Shaping an antibody Fv against a probable sulredoxin

The starting design is an antibody Fv whose VH and VL domains sit across a patch of loops and strands on its target, the probable sulredoxin of Saccharolobus solfataricus. All structures and binding effects here are computed predictions, and none was measured.

Target sequence: VWKRTISAKALEKAKSAAVKVEDKVVFIANIKGTLYAMDAVCSHARCILDQLDEEKLTVKCYCHQALFDLRSGKMLEPPYVAPDAPKEKLGLKTYQIRDNGGWIEVDV

Starting design: VH: QVQLQQSGPRLVRPSQTLSLTCAISGDSVTSSLYDWNWIRQSPSRGLEWLGYTYYRGKWNNDYAVSVKSRITVNPDTSRNQFTLQLNSVTPEDTALYYCARFAPLGYFEYWGQGTLVTVSS VL: QSALTQPASVSGSPGQSITISCTGTSSDVRNLKFVSWYQQHPDKAPKVLLYYVNRRASGVSSRFSGSKSGNTASLTISGLQAEDQADYHCSSLTRSGYSVFGGGTKLTVL

The two are predicted to dock like this:
């Protein structure tokens, strides 16, 4: 179901944001006109993804620095407190995202 | 509406185990989005976070360094509640104890009513 | 001592604006990206006012606002009212995934 988040202009200015959508928190980004959306809550612990790398299309967790691919949600680097974590089981869900009439919507 | 209801004894003798329960209504302790915390408050230390339990494919815990050797926080999925056990208590553990649900974006949204626990002989 | 330092007390008159500060004193709580603020009336549990620096919790008056600069977060209460007299606590998620609280600030409405 498509849900409205923030304005397209707001996301363009901020480049990324963590937004609450019903009972989920979604990380959304606009990188050079391409929109991305994935779960914002780290799969390892309660912390939020916050550090976007526009060049590599990655997002890093605030707390333990786990690294995720923005396109696929796959965990690329495990949290530093659990270097042997099974990365293949710790990916995050991605979502469809669109600009609808100047508002960013996510299909949750 | 989410509510957290605390129960447990209010007087505990030194060296014994402090045990408190937090019952949840309007939400599930197995929620993959929230985590379940214990916090205490005393005049000398103010609010002090003690630890939490949460479900992310499995049950996980983390505890404040100050109590890590003595604390356990456990879920009880059949009763939709979670508990605090603090071993080997001293009068320094006398405090008003709260349970709380921690929400994404970093805040304690719902709190229990508080339980004043006195540790005294 | 506390990783978050707050003034012990502040005061103001009805109708005025007041600001309560919360300063991170260790590397684990600098930047203060995940700051939340709680109001606590006597004999009551804390109630969240703000989270994520400046987002208001449901039902919280727009008179409450938040900001941060460097390692200091601020809660501002505009249009001060008698019922705002309470203790105010800041909290932050640490970079280690723990939570910490400031020492609390007693607000007196004159």
């Amino acid at each position: 179901v498509w849900k409205r988040t923030i304005s397209a202009k707001a996301l363009e200015k901020a480049k990324s944001a963590a937004v609450k959508v019903e009972d989920k928190v979604v990380f959304i980004a606009n990188i050079k006109g391409t929109l991305y959306a994935m779960d914002a809550v780290c799969s390892h612990a309660r912390c939020i993804l916050d550090q976007l790398d526009e060049e590599k299309l990655t997002v890093k967790c605030y707390c333990h620095q786990a690294l995720f691919d923005l396109r696929s949600g796959k965990m690329l680097e495990p949290p530093y407190v659990a270097p042997d974590a099974p990365k293949e089981k710790l990916g995050l869900k991605t979502y469809q995202i669109r600009d609808n009439g100047g508002w960013i919507e996510v299909d949750v | 509406q989410v509510q957290l209801q605390q129960s447990g004894p209010r007087l505990v003798r030194p060296s014994q185990t402090l045990s408190l329960t937090c019952a949840i209504s309007g939400d599930s302790v197995t929620s993959s989005l929230y985590d379940w915390n214990w916090i205490r408050q005393s005049p000398s230390r103010g609010l002090e976070w003690l630890g939490y339990t949460y479900y992310r494919g499995k049950w996980n815990n983390d505890y404040a360094v100050s109590v890590k050797s003595r604390i356990t926080v456990n879920p009880d999925t059949s009763r939709n509640q979670f508990t605090l056990q603090l071993n080997s208590v001293t009068p320094e553990d006398t405090a008003l104890y709260y349970c709380a649900r921690f929400a994404p974006l970093g805040y304690f949204e719902y709190w229990g009513q508080g339980t004043l626990v006195t540790v005294s002989s | 001592q506390s990783a978050l330092t707050q003034p012990a007390s502040v005061s103001g008159s009805p109708g005025q604006s007041i600001t309560i500060s919360c300063t991170g004193t260790s590397s684990d709580v600098r930047n203060l990206k995940f700051v939340s603020w709680y109001q606590q009336h006597p004999d009551k549990a804390p109630k969240v006012l703000l989270y994520y620096v400046n987002r208001r919790a449901s039902g919280v008056s727009s008179r409450f606002s938040g900001s941060k600069s460097g390692n200091t977060a601020s809660l501002t209460i505009s249009g001060l009212q008698a019922e705002d007299q309470a203790d105010y606590h800041c909290s932050s998620l640490t970079r280690s995934g723990y939570s910490v609280f400031g020492g609390g600030t007693k607000l007196t409405v004159l």

Numbering runs sequentially along each chain and follows no antibody scheme. Binder residues carry a VH or VL label, and unlabelled residues belong to the target.

Target Arg46 is the hub. VH Tyr52 and VH Phe102 lie against it, VH Asp35 forms a salt bridge with it, and VH Asn37, VL Ser99 and the VL Gly97 backbone hydrogen-bond to it. VH CDR3 covers hydrophobic Val25, Val41 and Ile48, while VL CDR1 and CDR3 gather around Tyr62. This design is the current lead until another beats it.

Q: What happens when VL Phe34 changes to Ile and VL Arg95 to Tyr?

A: Predicted affinity is lower, and the starting design stays. VL Phe34 rests on Ile48 and Tyr62, while VL Arg95 touches Tyr62 and hydrogen-bonds to its backbone. The variant cannot be placed reliably, so a poorer fit around Tyr62 is only an inference.

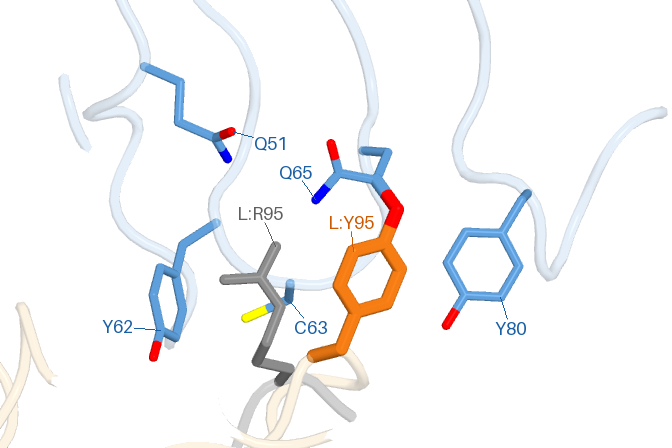
VL Arg95 to Tyr near target Gln51, Tyr62 and Cys63, with the old side chain gray, the new one orange and target residues blue. The close-ups each come from a single predicted structure, whose polar contacts are dashed; the text follows the consensus of the predictions, so the two can differ.

Q: What about VH Leu105 to Tyr with VL Phe34 to Ile?

A: The pair comes out behind in the prediction and is dropped. VH Leu105 covers Val25 and shares Ile48 with VL Phe34. Reshaping both may spoil this hydrophobic fit, though no dependable pose shows how.

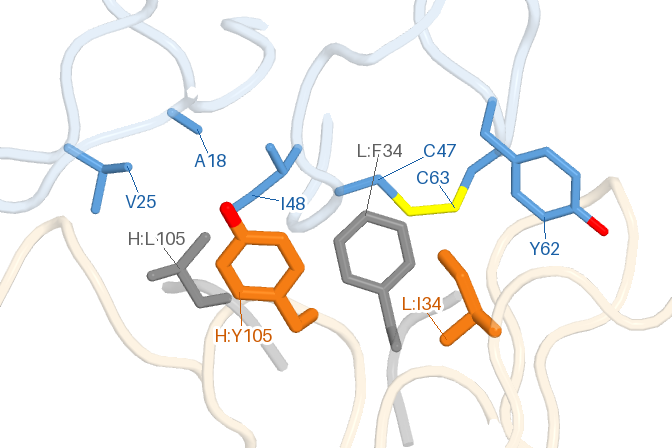
VH Leu105 to Tyr and VL Phe34 to Ile, with target Val25, Ile48 and Tyr62.

Q: How do VL Leu93 to Ala and VL Arg95 to Met fare?

A: This step is inferior by the score and is set aside. Alanine has less reach than VL Leu93, which meets Cys47 and Cys63, and methionine cannot donate arginine's hydrogen bond to the Tyr62 backbone. Either could matter, but the new arrangement is uncertain.

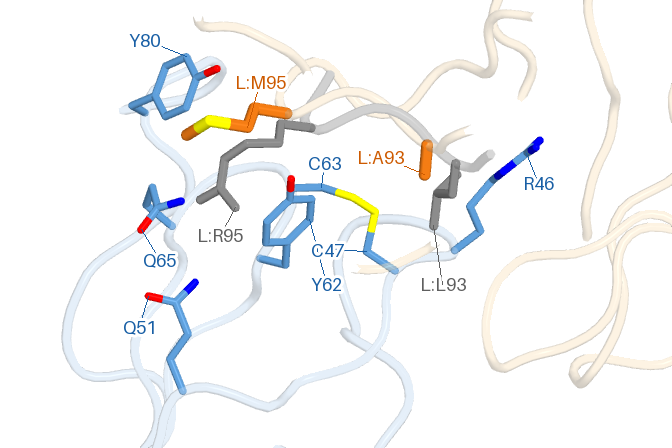
VL Leu93 to Ala and VL Arg95 to Met, with target Cys47, Tyr62 and Cys63.

Q: What follows from VH Leu33 to Glu and VH Tyr52 to Asp?

A: They are predicted to weaken binding, so the current lead holds. Glutamate may be repelled by Asp23, which VH Leu33 touches, and aspartate removes the ring lying against Arg46. Without a trustworthy pose, both explanations remain tentative.

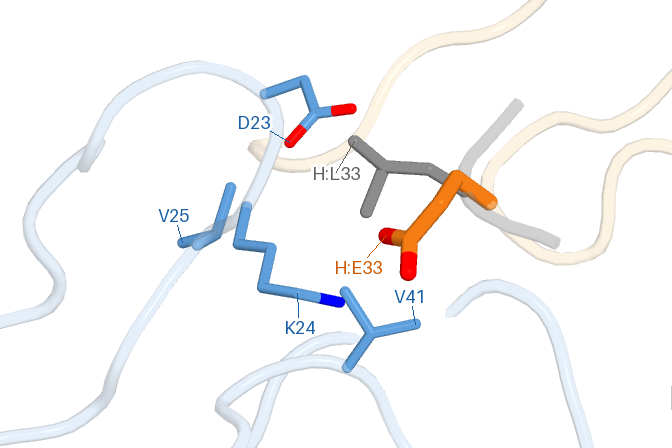
VH Leu33 to Glu, with target Asp23, Lys24, Val25 and Val41.

Q: And VL Phe34 to Gln with VL Ser99 to Tyr?

A: Predicted affinity is lower, and neither is kept. A polar amide replaces the ring on Ile48 and Tyr62, and a bulky ring replaces the serine bonded to Arg46. Lost packing or crowding is plausible, but the complex is unresolved.

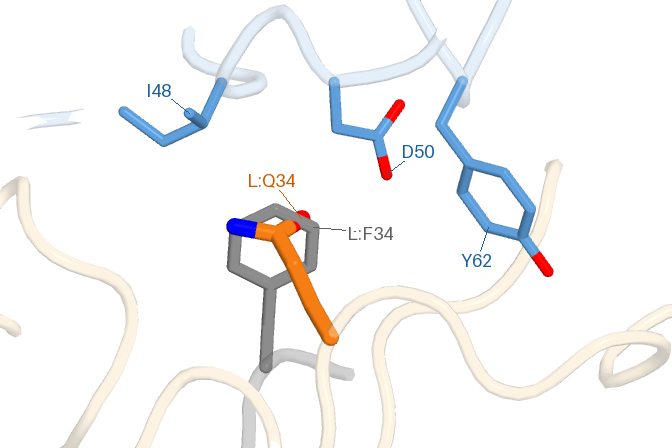
VL Phe34 to Gln, with target Ile48, Asp50 and Tyr62.

Q: What do VH Asp35 to Ser and VH Tyr54 to Met do?

A: The design comes out far ahead in the prediction and becomes the current lead. VH Ser35 gives up the salt bridge but still touches Arg46. Where VH Tyr54 only grazes His44 and Ala45, methionine settles against Ala45 and Arg46. VH Leu33 also gains contact with Val41, and VH Arg56 gains hydrogen bonds to the backbones of Val41 and Cys42. The slimmer side chains may let VH sit closer to this loop, though neither change can take the credit alone.

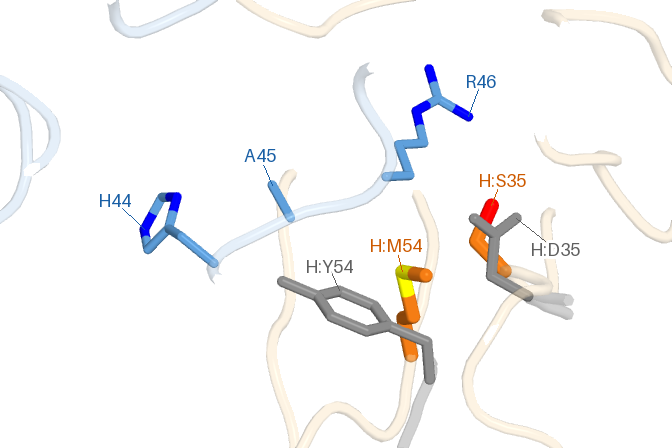
VH Asp35 to Ser and VH Tyr54 to Met, with target His44, Ala45 and Arg46.

Q: What is the effect of VL Leu93 to Asp?

A: Predicted affinity is about the same, and leucine stays. Its packing against Cys47, Tyr62 and Cys63 gives way to a salt bridge with Arg46 and a backbone hydrogen bond to Tyr62. VH Ser35, VL Lys33 and VL Tyr52 gain hydrogen bonds, while VL Gly97 loses its bond to Arg46. The gains and losses appear to cancel.

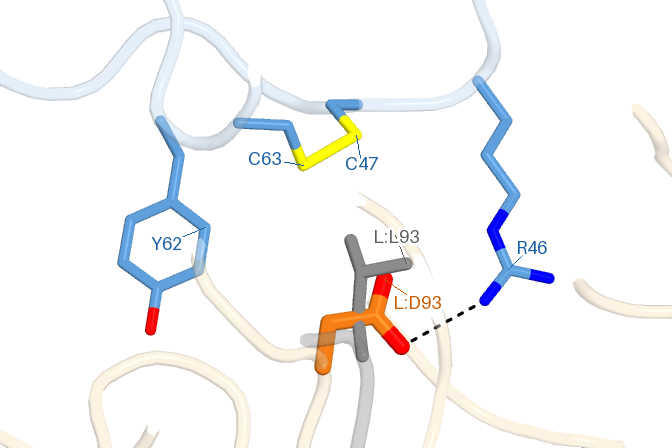
VL Leu93 to Asp, with target Arg46, Cys47, Tyr62 and Cys63.

Q: How does the design respond to VH Phe102 to Arg and VL Arg55 to Lys?

A: It is far inferior by the score, and both are discarded. The first puts positive charge where a ring flanks Arg46, and the second shortens the side chain bonded to the Ala18 backbone. Repulsion from Arg46 is a reasonable guess, with no reliable structure to confirm it.

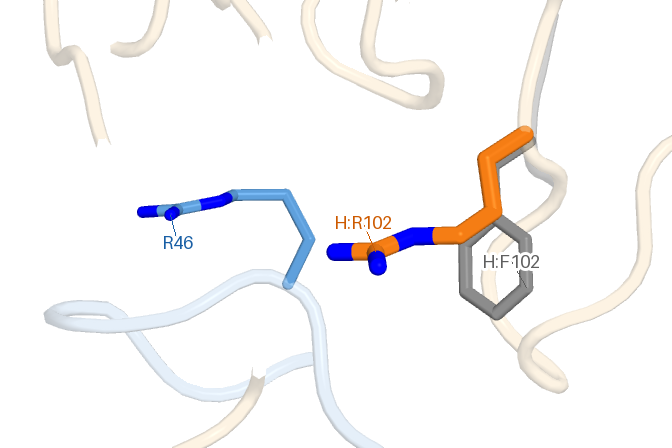
VH Phe102 to Arg, with target Arg46.

Q: What about VH Tyr107 to Glu?

A: This change is predicted to strengthen binding slightly and joins the current lead. A hydrogen bond to Lys20 becomes a salt bridge, suggesting that the lysine suits an oppositely charged partner. Elsewhere, VH Ser35 gains a hydrogen bond to Arg46 and VH Arg56 leans on Val41.

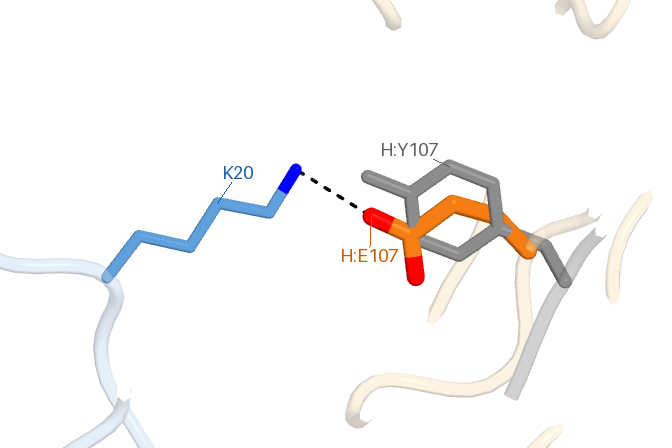
VH Tyr107 to Glu, with target Lys20.

Q: Where do VH Tyr52 to Glu and VH Arg56 to Phe take the design?

A: Predicted affinity is much lower, so the current lead stands. The ring of VH Tyr52 is no longer there to cover Arg46, and a phenylalanine side chain cannot hydrogen-bond to the Val41 and Cys42 backbones. Both losses may contribute, but no convincing pose emerges.

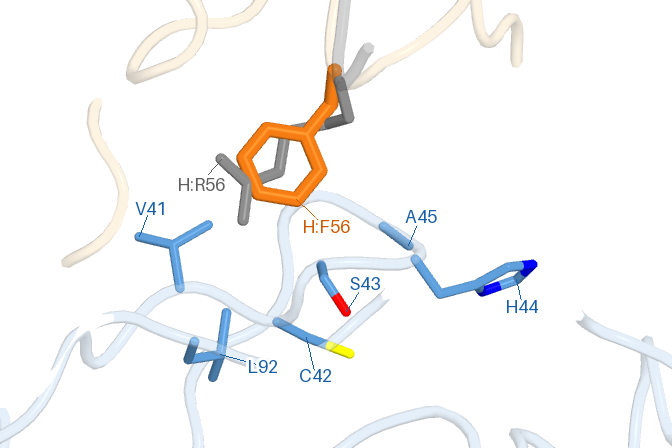
VH Arg56 to Phe, with target Val41, Cys42 and Ser43.

Q: What happens with VL Arg55 to Asn and VL Arg95 to Phe?

A: The pair comes out behind in the prediction and is not kept. VL Phe95 retains contact with Tyr62 and adds a backbone-to-backbone hydrogen bond with His64. VL Asn55, probably too short, loses the bond to Ala18. VH Leu33 also leaves Lys24 and Val41, and VH Ser35 loses its bond to Arg46.

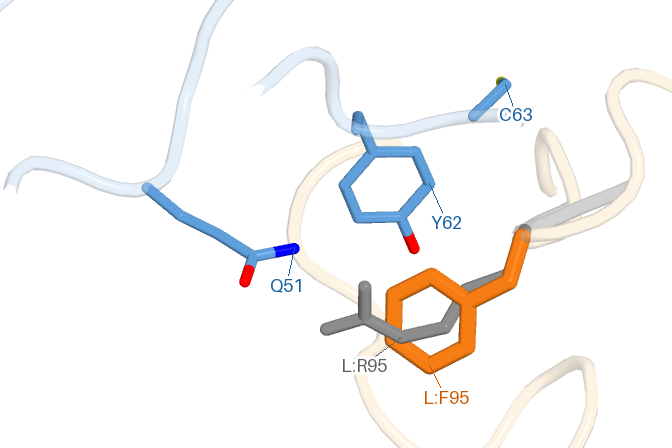
VL Arg95 to Phe, with target Gln51, Tyr62 and Cys63.

Q: And VL Arg95 to Ile alone?

A: It is roughly level by the score, so arginine remains. Both side chains rest against Tyr62, suggesting that nonpolar contact is enough here. A new salt bridge between VH Glu109 and Lys20 brings no clear net gain.

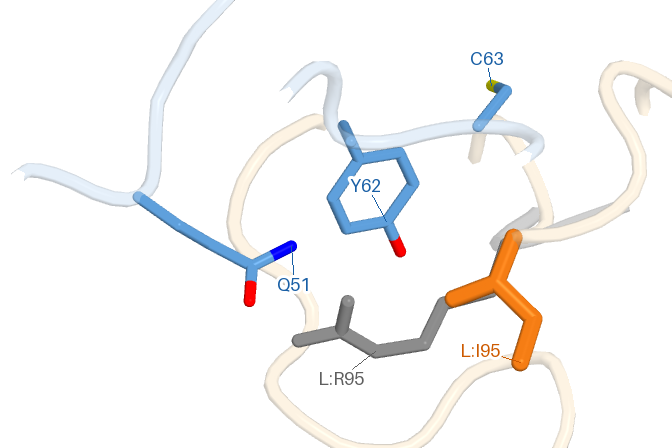
VL Arg95 to Ile, with target Gln51, Tyr62 and Cys63.

Q: How do VH Arg56 to Tyr and VL Lys33 to Arg compare with the current lead?

A: They are predicted to weaken binding and are dropped. VL Arg33 preserves the salt bridge to Asp50. VH Tyr56 lies along Val41, Cys42 and Ser43, keeping the hydrogen bond to Val41 but not to Cys42. VH Glu109 gains a salt bridge to Lys20, but VL Tyr51 loses its bond there, VH Leu33 leaves Lys24, and VH Ser35 loses its packing against Arg46. These scattered losses may outweigh the gains.

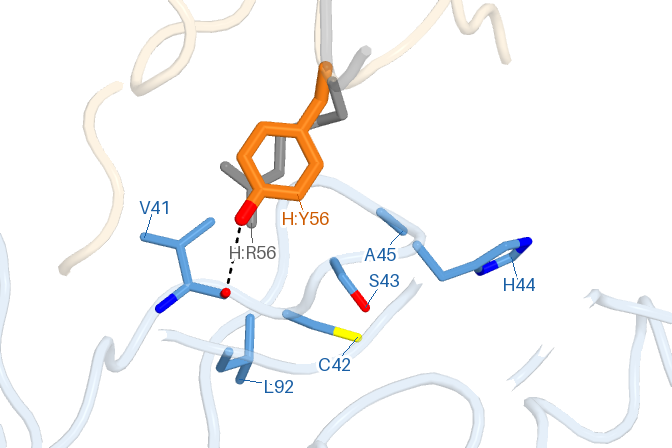
VH Arg56 to Tyr, with target Val41, Cys42 and Ser43.

Q: What comes of VH Tyr52 to Val and VL Leu93 to Gln?

A: The variant is inferior by the score and is set aside. Valine scarcely reaches Arg46, and VL Gln93 makes a backbone hydrogen bond to Tyr62 without leucine's packing. VH Leu33 and VH Arg56 shift their contacts, and VH Ser35 loses its bond to Arg46. Thinner packing is a likely cause.

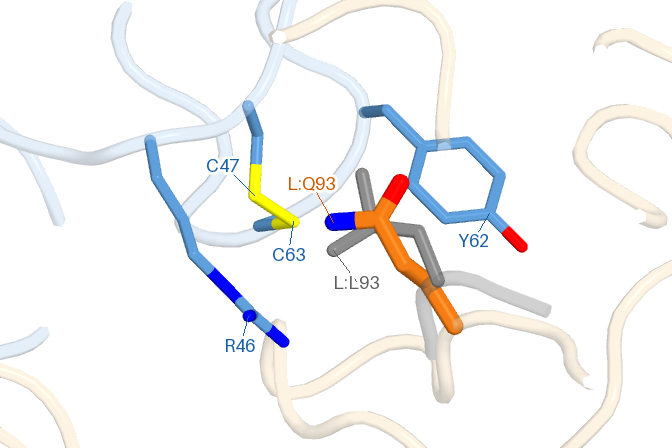
VL Leu93 to Gln, with target Arg46, Cys47, Tyr62 and Cys63.

Q: What about VH Leu105 to Ile with VL Lys33 to Tyr?

A: This step falls far behind in the prediction, leaving the current lead in place. Isoleucine moves the branch point of a side chain fitted against Lys20 and Val25, and tyrosine removes the charge paired with Asp50. The variant's placement is too uncertain to say which matters more.

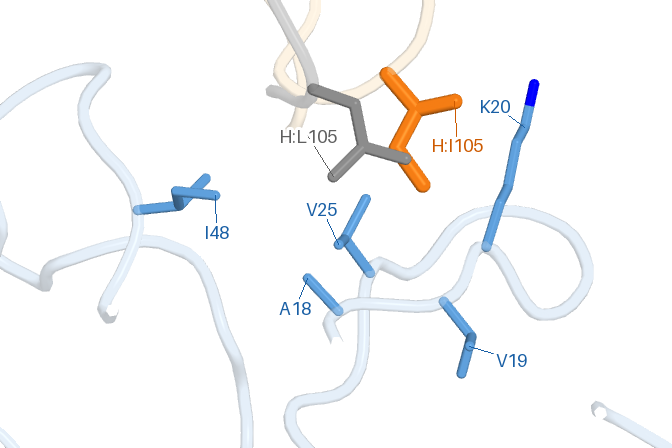
VH Leu105 to Ile, with target Lys20, Val25 and Ile48.

Q: How do VL Arg30 to Glu and VL Phe34 to Met fare?

A: Predicted affinity is slightly higher, and both enter the current lead. VL Met34 keeps the contacts with Ile48 and Tyr62, so a ring appears unnecessary. VL Arg30 only brushes Tyr62, glutamate finds no lasting partner, and VH Leu33 loses touch with Lys24. The contacts do not explain the gain.

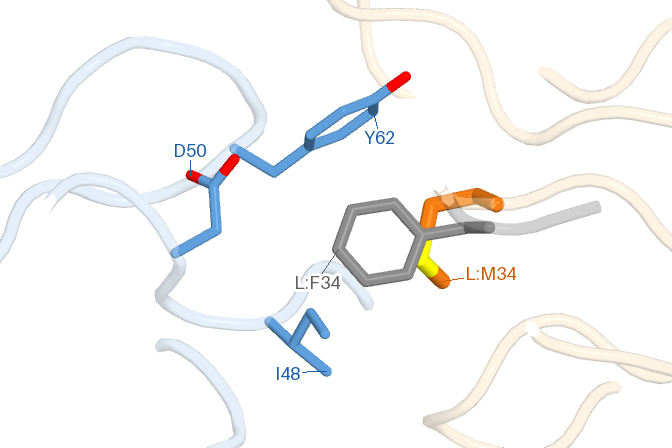
VL Phe34 to Met, with target Ile48, Asp50 and Tyr62.

The best design overall carries VH Asp35 to Ser, VH Tyr54 to Met, VH Tyr107 to Glu, VL Arg30 to Glu and VL Phe34 to Met. It comes out far ahead of the start in the prediction, with moderate confidence in its modelled interface.

Final design: VH: QVQLQQSGPRLVRPSQTLSLTCAISGDSVTSSLYSWNWIRQSPSRGLEWLGYTMYRGKWNNDYAVSVKSRITVNPDTSRNQFTLQLNSVTPEDTALYYCARFAPLGEFEYWGQGTLVTVSS VL: QSALTQPASVSGSPGQSITISCTGTSSDVENLKMVSWYQQHPDKAPKVLLYYVNRRASGVSSRFSGSKSGNTASLTISGLQAEDQADYHCSSLTRSGYSVFGGGTKLTVL

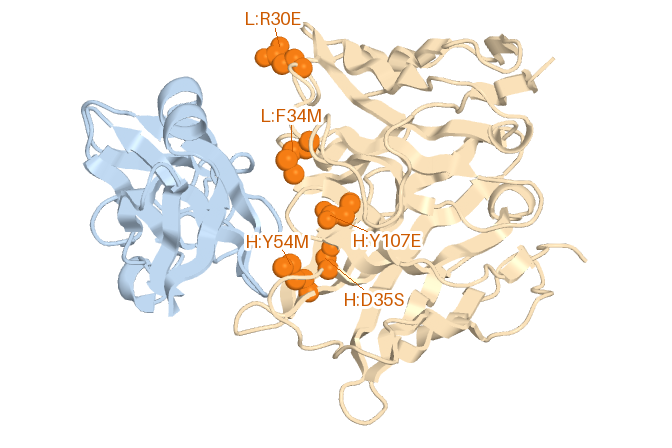
The whole final complex, with the target pale blue, the binder pale orange and side chains that differ from the start as orange spheres.

The predictions favor enclosing target Arg46 with rings at VH 52 and VH 102 and hydrogen bonds from VH Asn37, VL Ser99 and the VL Gly97 backbone. A salt bridge to it appears optional, since the largest gain comes with VH Ser35 and VH Met54 together. Beside them, VH Arg56 holds the backbone of Val41 and Cys42.

Around this hub, they favor hydrophobic cover: VH Leu33, VH Pro104 and VH Leu105 over the Val25 and Val41 patch, and Met or Phe at VL 34 over Ile48 and Tyr62. VH Glu107 pairs with Lys20, VL Lys33 pairs with Asp50, and the long VL Arg55 reaches the Ala18 backbone. VL 93 accepts Leu or Asp, and VL 95 accepts Arg or Ile.

The predictions disfavor removing the VH 52 or VH 102 ring, adding bulk at VL 99, or replacing VH Arg56, VH Leu105, VL Lys33 or VL Arg55. Each of these cautions rests on paired changes, so the share of any single position remains uncertain.